# Fitting a minibinder to ribosomal protein uL16

A lone tryptophan sits on a strand at the binding site on uL16, a large ribosomal subunit protein from Deinococcus radiodurans. Phenylalanines, tyrosines and several positive charges share this surface, which faces a 69-residue minibinder of two helices joined by a loop. Every structure and binding effect here is computed, not measured.

Target sequence: LLPKRTKFRKQFRGRMTGDAKGGDYVAFGDYGLIAMEPAWIKSNQIEACRIVMSRHFRRGGKIYIRIFPDKPVTKKPAETRMGKGKGAVEYWVSVVKPGRVMFEVAGVTEEQAKEAFRLAGHKLPIQTKMVKREVYDEAQ

Starting binder: GDEEADEKLEKTYEFAKRLAERTHEDLSELYEKEGPGKPSRKARDMVRRYERIVRVVIRLDRERRRRRQ

Here is the predicted structure of the unmutated complex.
């Protein structure tokens, strides 16, 4: 527990727009699956992706989930209700923007990652793209 | 010297990355245990912590790469 929140206003000079693509960085694995369109990704879609990729790898590889369904979506039954304050939450989503890394995989070949991501892409409501973790030549 | 600073940066990066991976595992287990539906407050708090740690990992990784050229 390390709260370091003192004078933080200066960071806002930086890029806080969509160009601030912290979410588009492959942080853990060797390959990532990014969103090419904005979308709300439902929790069951995330789970379907996990399952199909896990099945493809069998016992190999490791899957990192980078999006988590933390946004509730209610089905407002006729917005004429005033009231109860009890709209039923129908499902939960993760909000993604183009370039967001949704999943990463490690410990697999590029061909295995490509096929796993192809299968996962079929479970998602948007176009996706595989990216490779960028490795600058650190030996220099 | 600079070699000590570079070594410390590398160790800090490795620690942060390991922490992020552990947090990812705990979060995944929590979501699997809780199942579909409303994420608990614990799950939402852990997501915020996880994302904060990931941003730290990215920052450190970019800094260490910059120092190596």
């Amino acid at each position: 527990l390390l709260p370091k929140r003192t004078k933080f206003r200066k960071q806002f000079r930086g890029r806080m727009t969509g160009d601030a693509k912290g979410g588009d960085y492959v942080a853990f694995g060797d390959y990532g699956l990014i969103a090419m369109e904005p979308a709300w990704i439902k929790s069951n879609q995330i789970e379907a992706c996990r399952i199909v990729m896990s099945r493809h790898f069998r016992r190999g590889g490791k899957i990192y989930i980078r999006i988590f369904p933390d946004k509730p979506v209610t089905k407002k039954p006729a917005e004429t209700r005033m009231g109860k304050g009890k709209g039923a939450v129908e499902y939960w989503v993760s909000v993604v923007k183009p370039g967001r890394v949704m999943f990463e995989v490690a410990g697999v070949t590029e061909e295995q990652a490509k096929e796993a991501f192809r299968l996962a892409g079929h479970k998602l409501p948007i176009q996706t793209k595989m990216v490779k973790r960028e490795v600058y030549d650190e030996a220099q | 010297g600079d070699e000590e600073a570079d070594e410390k940066l590398e160790k800090t990066y490795e620690f942060a990355k390991r922490l992020a991976e552990r947090t990812h595992e705990d979060l995944s287990e929590l979501y699997e245990k809780e199942g579909p539906g409303k994420p608990s407050r614990k799950a939402r708090d852990m997501v915020r912590r996880y994302e904060r740690i990931v941003r730290v990992v990215i920052r450190l990784d970019r800094e260490r790469r910059r120092r190596r050229q």

Each mutant is made from the running best, initially this starting binder, and compared with it. Substitutions carry forward only where noted.

## The loop and its flanking helices

What does P39F do in the binder's loop, where proline rests against target W92? Predicted binding is about the same. Phenylalanine adds target P69 and D70, but the binder shifts and loses hydrogen bonds elsewhere, perhaps cancelling the gain.

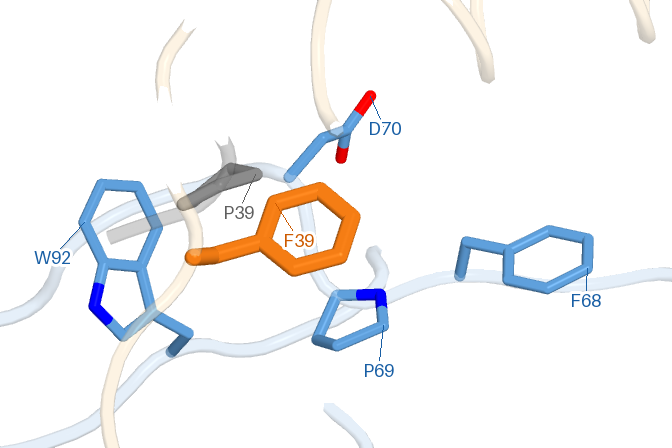
P39F, with the old side chain gray, the new one orange, and target F68, P69, D70 and W92 blue. Here and below, any dashes link polar atoms that lie close in one sampled model; the text counts only contacts that most of the models share.

How about Y31F, which removes a hydroxyl from a first-helix ring lying against target F68 and P69? The modelled interaction holds steady. Both contacts survive, suggesting that the ring supplies the packing.

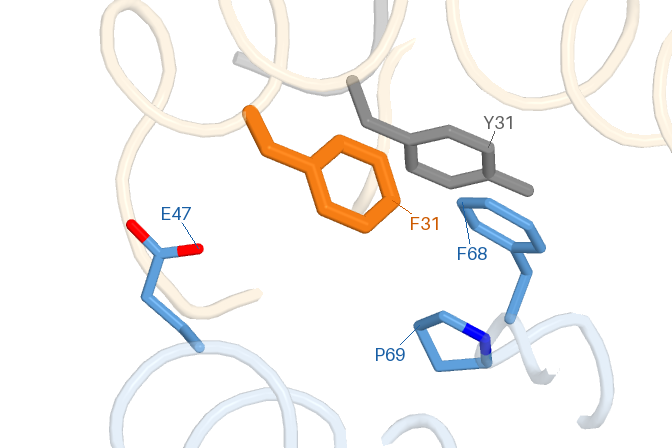
Y31F beside target E47, F68 and P69.

What happens with K42Q, D61S and R62L in the second helix? Binder K42 has no steady partner, D61 hydrogen-bonds to target Y25 and pairs with R133, and R62 grazes Y25. Predicted affinity hardly moves, but the mutant cannot be placed reliably, so its contacts are unknown.

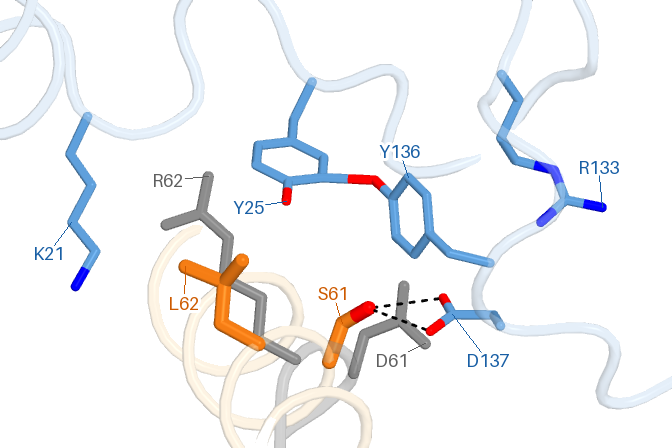
D61S and R62L near target Y25, R133 and Y136.

Does R68L matter at the binder's tail, where arginine only brushes target Q140? The predicted effect is neutral. Leucine finds a hydrophobic partner in target Y136, while contacts elsewhere come and go.

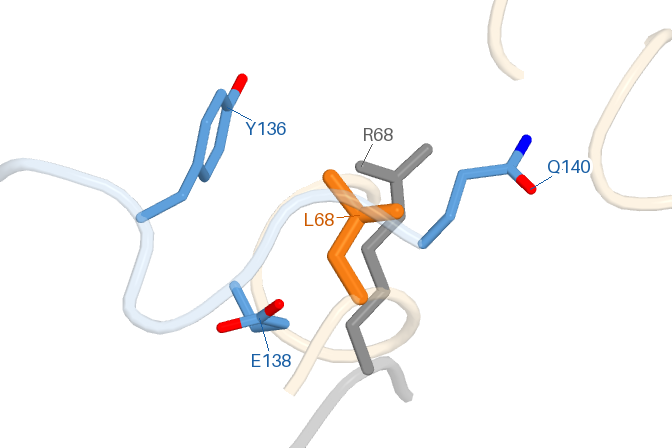
R68L with target Y136, E138 and Q140.

And M46L, at a second-helix position with no lasting target contact? Predicted binding stays level, though the binder's placement is too uncertain to interpret.

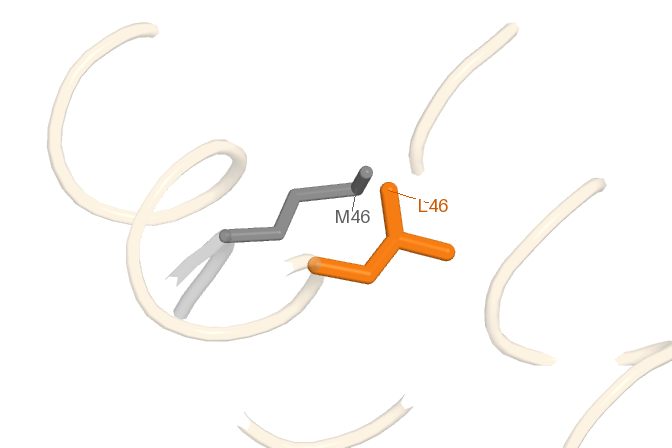
M46L, with no target residue close enough to draw.

What if K38W replaces the loop lysine that leans on target W92? Modelled affinity is much as before. The binder shifts, and its new ring meets target S43, I46, E47 and P69, apparently trading one patch for another.

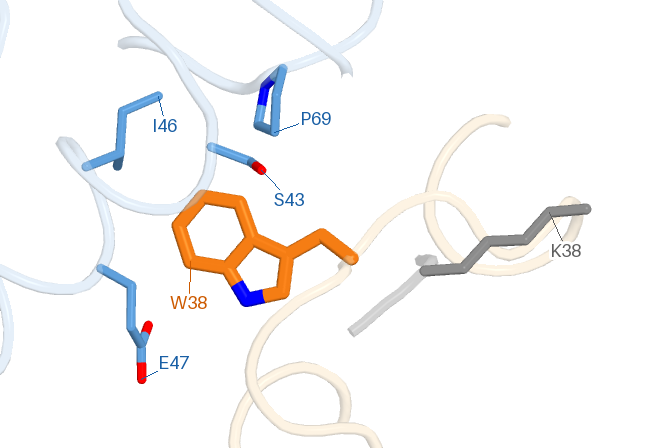
K38W by target S43, I46, E47 and P69, with the old binder laid onto the new pose.

How does shrinking that lysine with K38S compare? This too leaves predicted binding about unchanged. Serine touches and hydrogen-bonds to target W92 in a shifted pose, so the position seems to tolerate very different sizes.

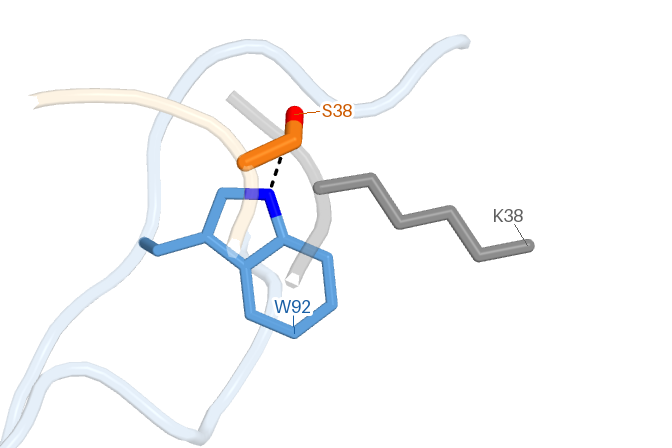
K38S next to target W92.

## Along the helical faces

What does I58W do where the second helix packs against target G22 and Y25? No clear change in affinity is predicted. Without a dependable pose, the fit of the bulky ring remains an open question.

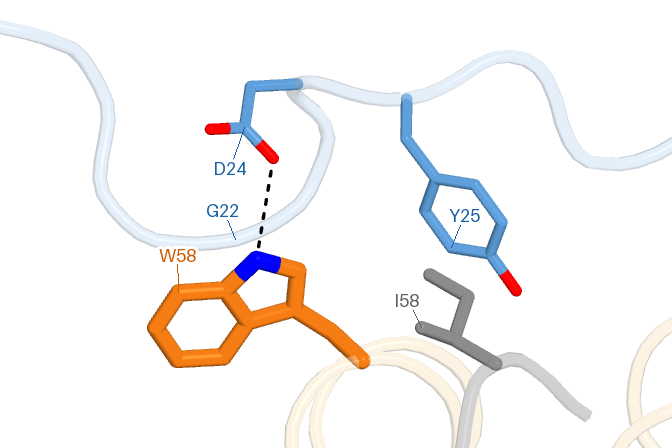
I58W near target G22, D24 and Y25.

What about trimming the same isoleucine with I58V? The modelled interaction is similarly strong. Valine loses target G22 but keeps Y25, which may be packing enough.

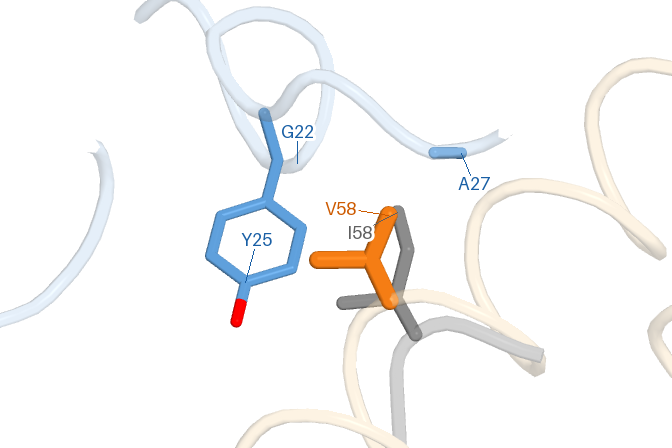
I58V with target G22, Y25 and A27.

Does E25D, shortening the first-helix acid that pairs with target K62, make a difference? Predicted affinity rises sharply, and this mutant becomes the running best. The salt bridge persists, binder R44 now meets target W92, and binder E51 approaches the like-charged target D70. Aspartate may hold the bridge with less flexibility to surrender, though the contacts alone do not explain so large a gain.

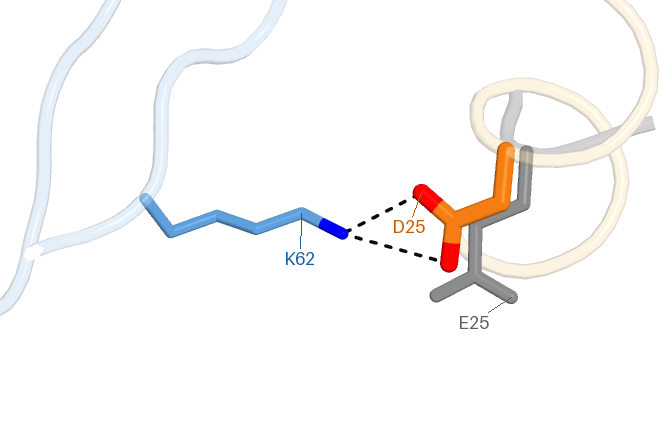
E25D facing target K62.

What follows when V54I enlarges a second-helix valine resting on target F28? Predicted binding is slightly weaker. Isoleucine keeps F28 and adds target R66, but binder E21 loses its hold on target Y64. The extra bulk may nudge the neighbouring helix.

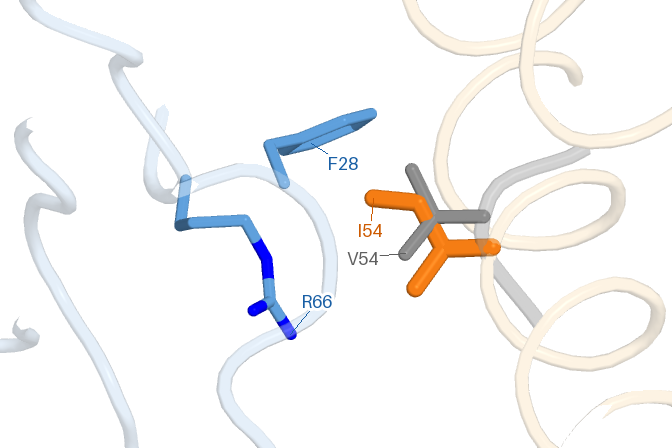
V54I beside target F28 and R66.

How do D25K and P39F fare together, replacing the partners of target K62 and W92? The pair is predicted to weaken binding. Lysine finds no steady contact, while phenylalanine touches target F68, P69 and W92. Since P39F alone is neutral in the starting binder, the lost salt bridge is the likelier cause.

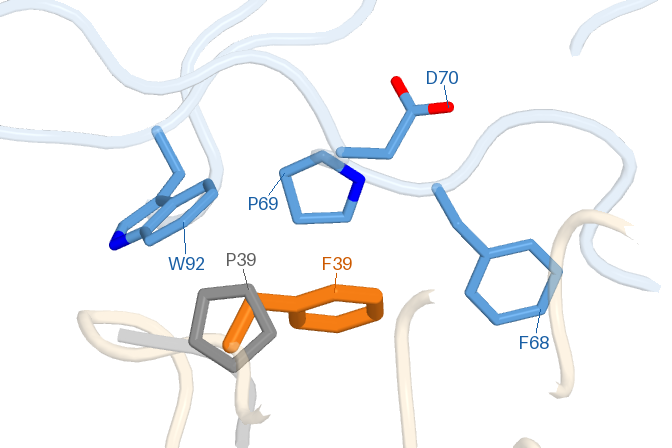
P39F among target F68, P69, D70 and W92.

## Around the target's aromatic residues

What comes of combining Y31F with R68A? Binder Y31 lies against target F68 and P69, now also hydrogen-bonding to the P69 backbone, while binder R68 skims target E138. The modelled interaction gets stronger, and both substitutions are kept. Phenylalanine retains both packing partners, and alanine has no steady one. Y31F alone is neutral in the starting binder and R68A is untested alone, so the credit stays with the pair.

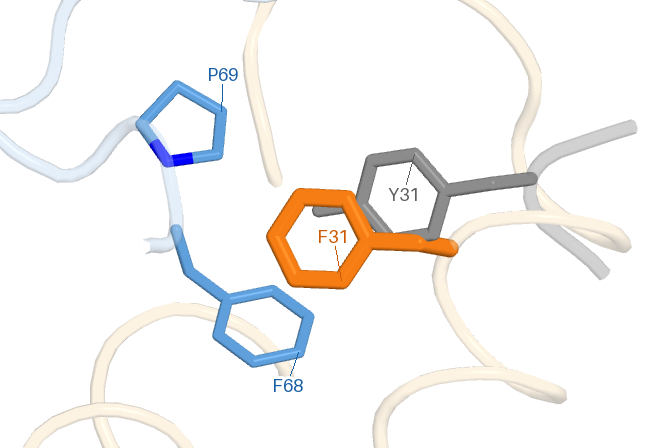
Y31F against target F68 and P69.

What about E32R, V47N and Y50F at once? In the first helix, E32 has no regular partner. In the second, V47 touches target F68 and D70, while Y50 contacts target F28 and F68 and hydrogen-bonds to the I65 backbone. The predicted effect is positive, so all three join the running best.

Arginine lies against target R50 despite their like charges, asparagine keeps F68, and phenylalanine keeps F28. Binder P39 and A43 settle onto target F68 as binder F31 leaves it. That repacking may help, but no single substitution can claim it.

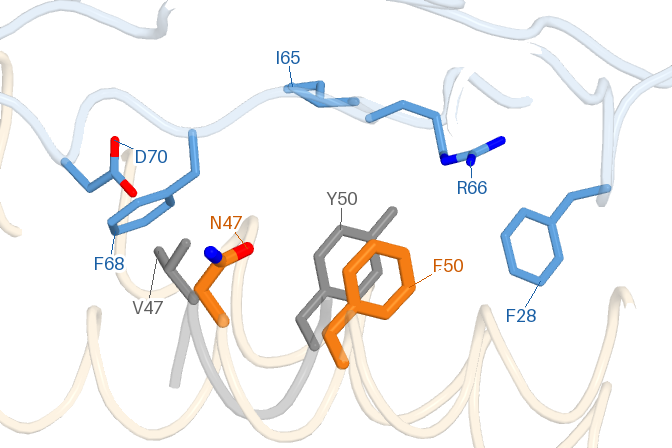
Y50F and V47N near target F28, I65, F68 and D70.

How does the binder take L27A, E51R and R65L? Its first-helix L27 rests on target F68. On the second helix, E51 just reaches target R100, and R65 hydrogen-bonds to target Y25 and the E134 backbone. Predicted affinity falls. The new arginine pairs with target D70, but alanine loses F68 and leucine retains only Y136. Lost packing and hydrogen bonds plausibly outweigh the new salt bridge.

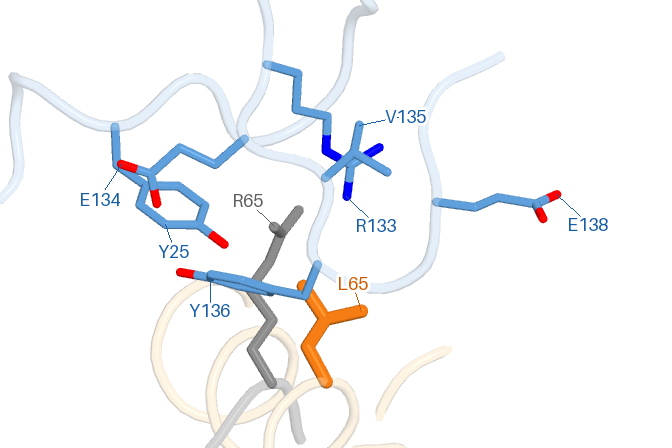
R65L with target Y25, R133, E134 and Y136.

What does E21V do to a first-helix position that touches target F28 and Y64 and hydrogen-bonds to the latter? Computed binding barely changes. Valine still contacts both rings, suggesting that packing can suffice without the hydrogen bond.

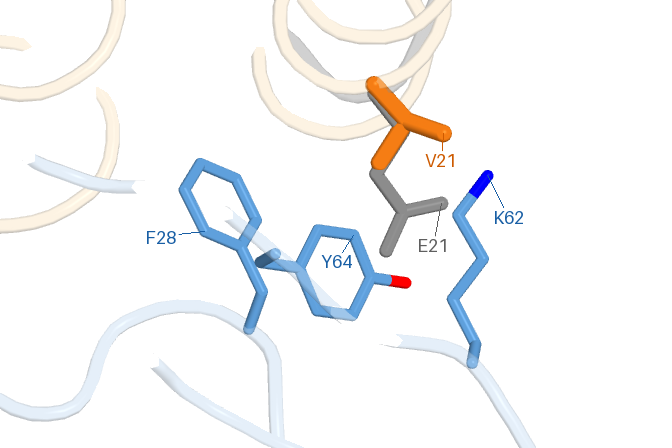
E21V near target F28, K62 and Y64.

And E21R at that position, together with F31Y, which restores the hydroxyl beside target P69? The predicted effect is negative. Arginine keeps target Y64 but loses F28, while tyrosine keeps P69 and hydrogen-bonds to the target S43 backbone. Binder K17 and L27 also lose their aromatic partners. Poorer coverage of the target's rings may be responsible, though neither substitution is isolated.

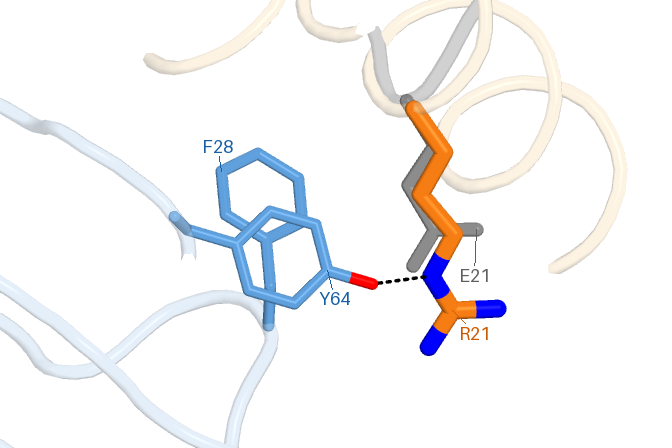
E21R beside target F28 and Y64.

Does reversing the loop's charge with K38E matter where lysine meets target W92? Predicted affinity stays about level. Glutamate also lies against the ring, so this contact seems indifferent to charge.

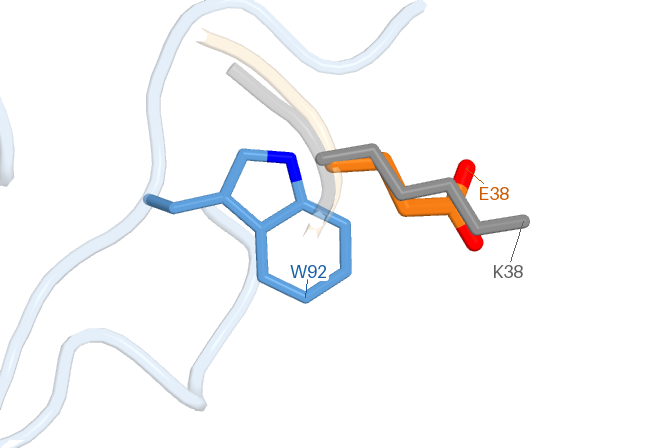
K38E next to target W92.

What happens when V54T swaps a methyl for a hydroxyl against target F28? Predicted binding is slightly stronger, and the substitution is kept. Threonine preserves the contact and valine's approximate size. No new hydrogen bond to the target appears, leaving the small gain unexplained.

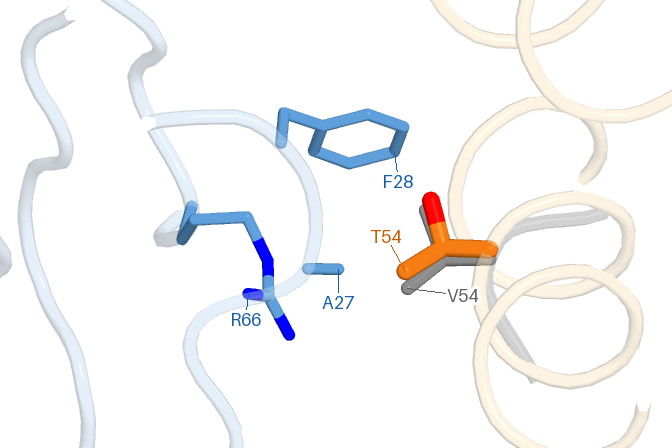
V54T with target A27, F28 and R66.

## The whole interface

The best design overall carries E25D, Y31F, E32R, V47N, Y50F, V54T and R68A. Its predicted binding is far stronger than the starting binder's, and its interface is modelled with confidence.

Final binder: GDEEADEKLEKTYEFAKRLAERTHDDLSELFRKEGPGKPSRKARDMNRRFERITRVVIRLDRERRRRAQ

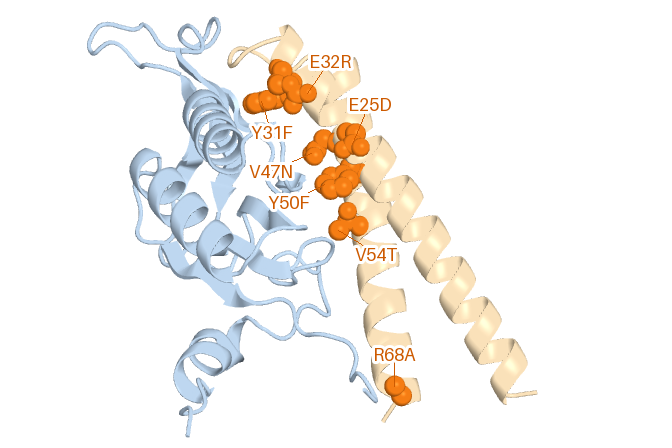
The final complex, with the target pale blue, the binder pale orange and side chains that differ from the start as orange spheres.

The predictions favor a short acid at binder position 25, opposite target K62, and close coverage of the target's aromatic rings. Binder A20, E21, F50 and T54 cover target F28, with compact threonine narrowly preferred at 54. Binder L27, P39, A43 and N47 surround target F68, and the ring of binder F31 meets target P69. Toward the tail, binder I58 supplies hydrophobic packing against target Y25, while binder D61 and R65 supply hydrogen bonds. The loop beside target W92 accepts varied side chains.

The predictions lean against extra bulk at binder position 54 and a positive charge at 25. They also discourage arginine at 21 and stripping away L27 or R65, although, like the charge reversal at 25, those changes are tested only in combinations.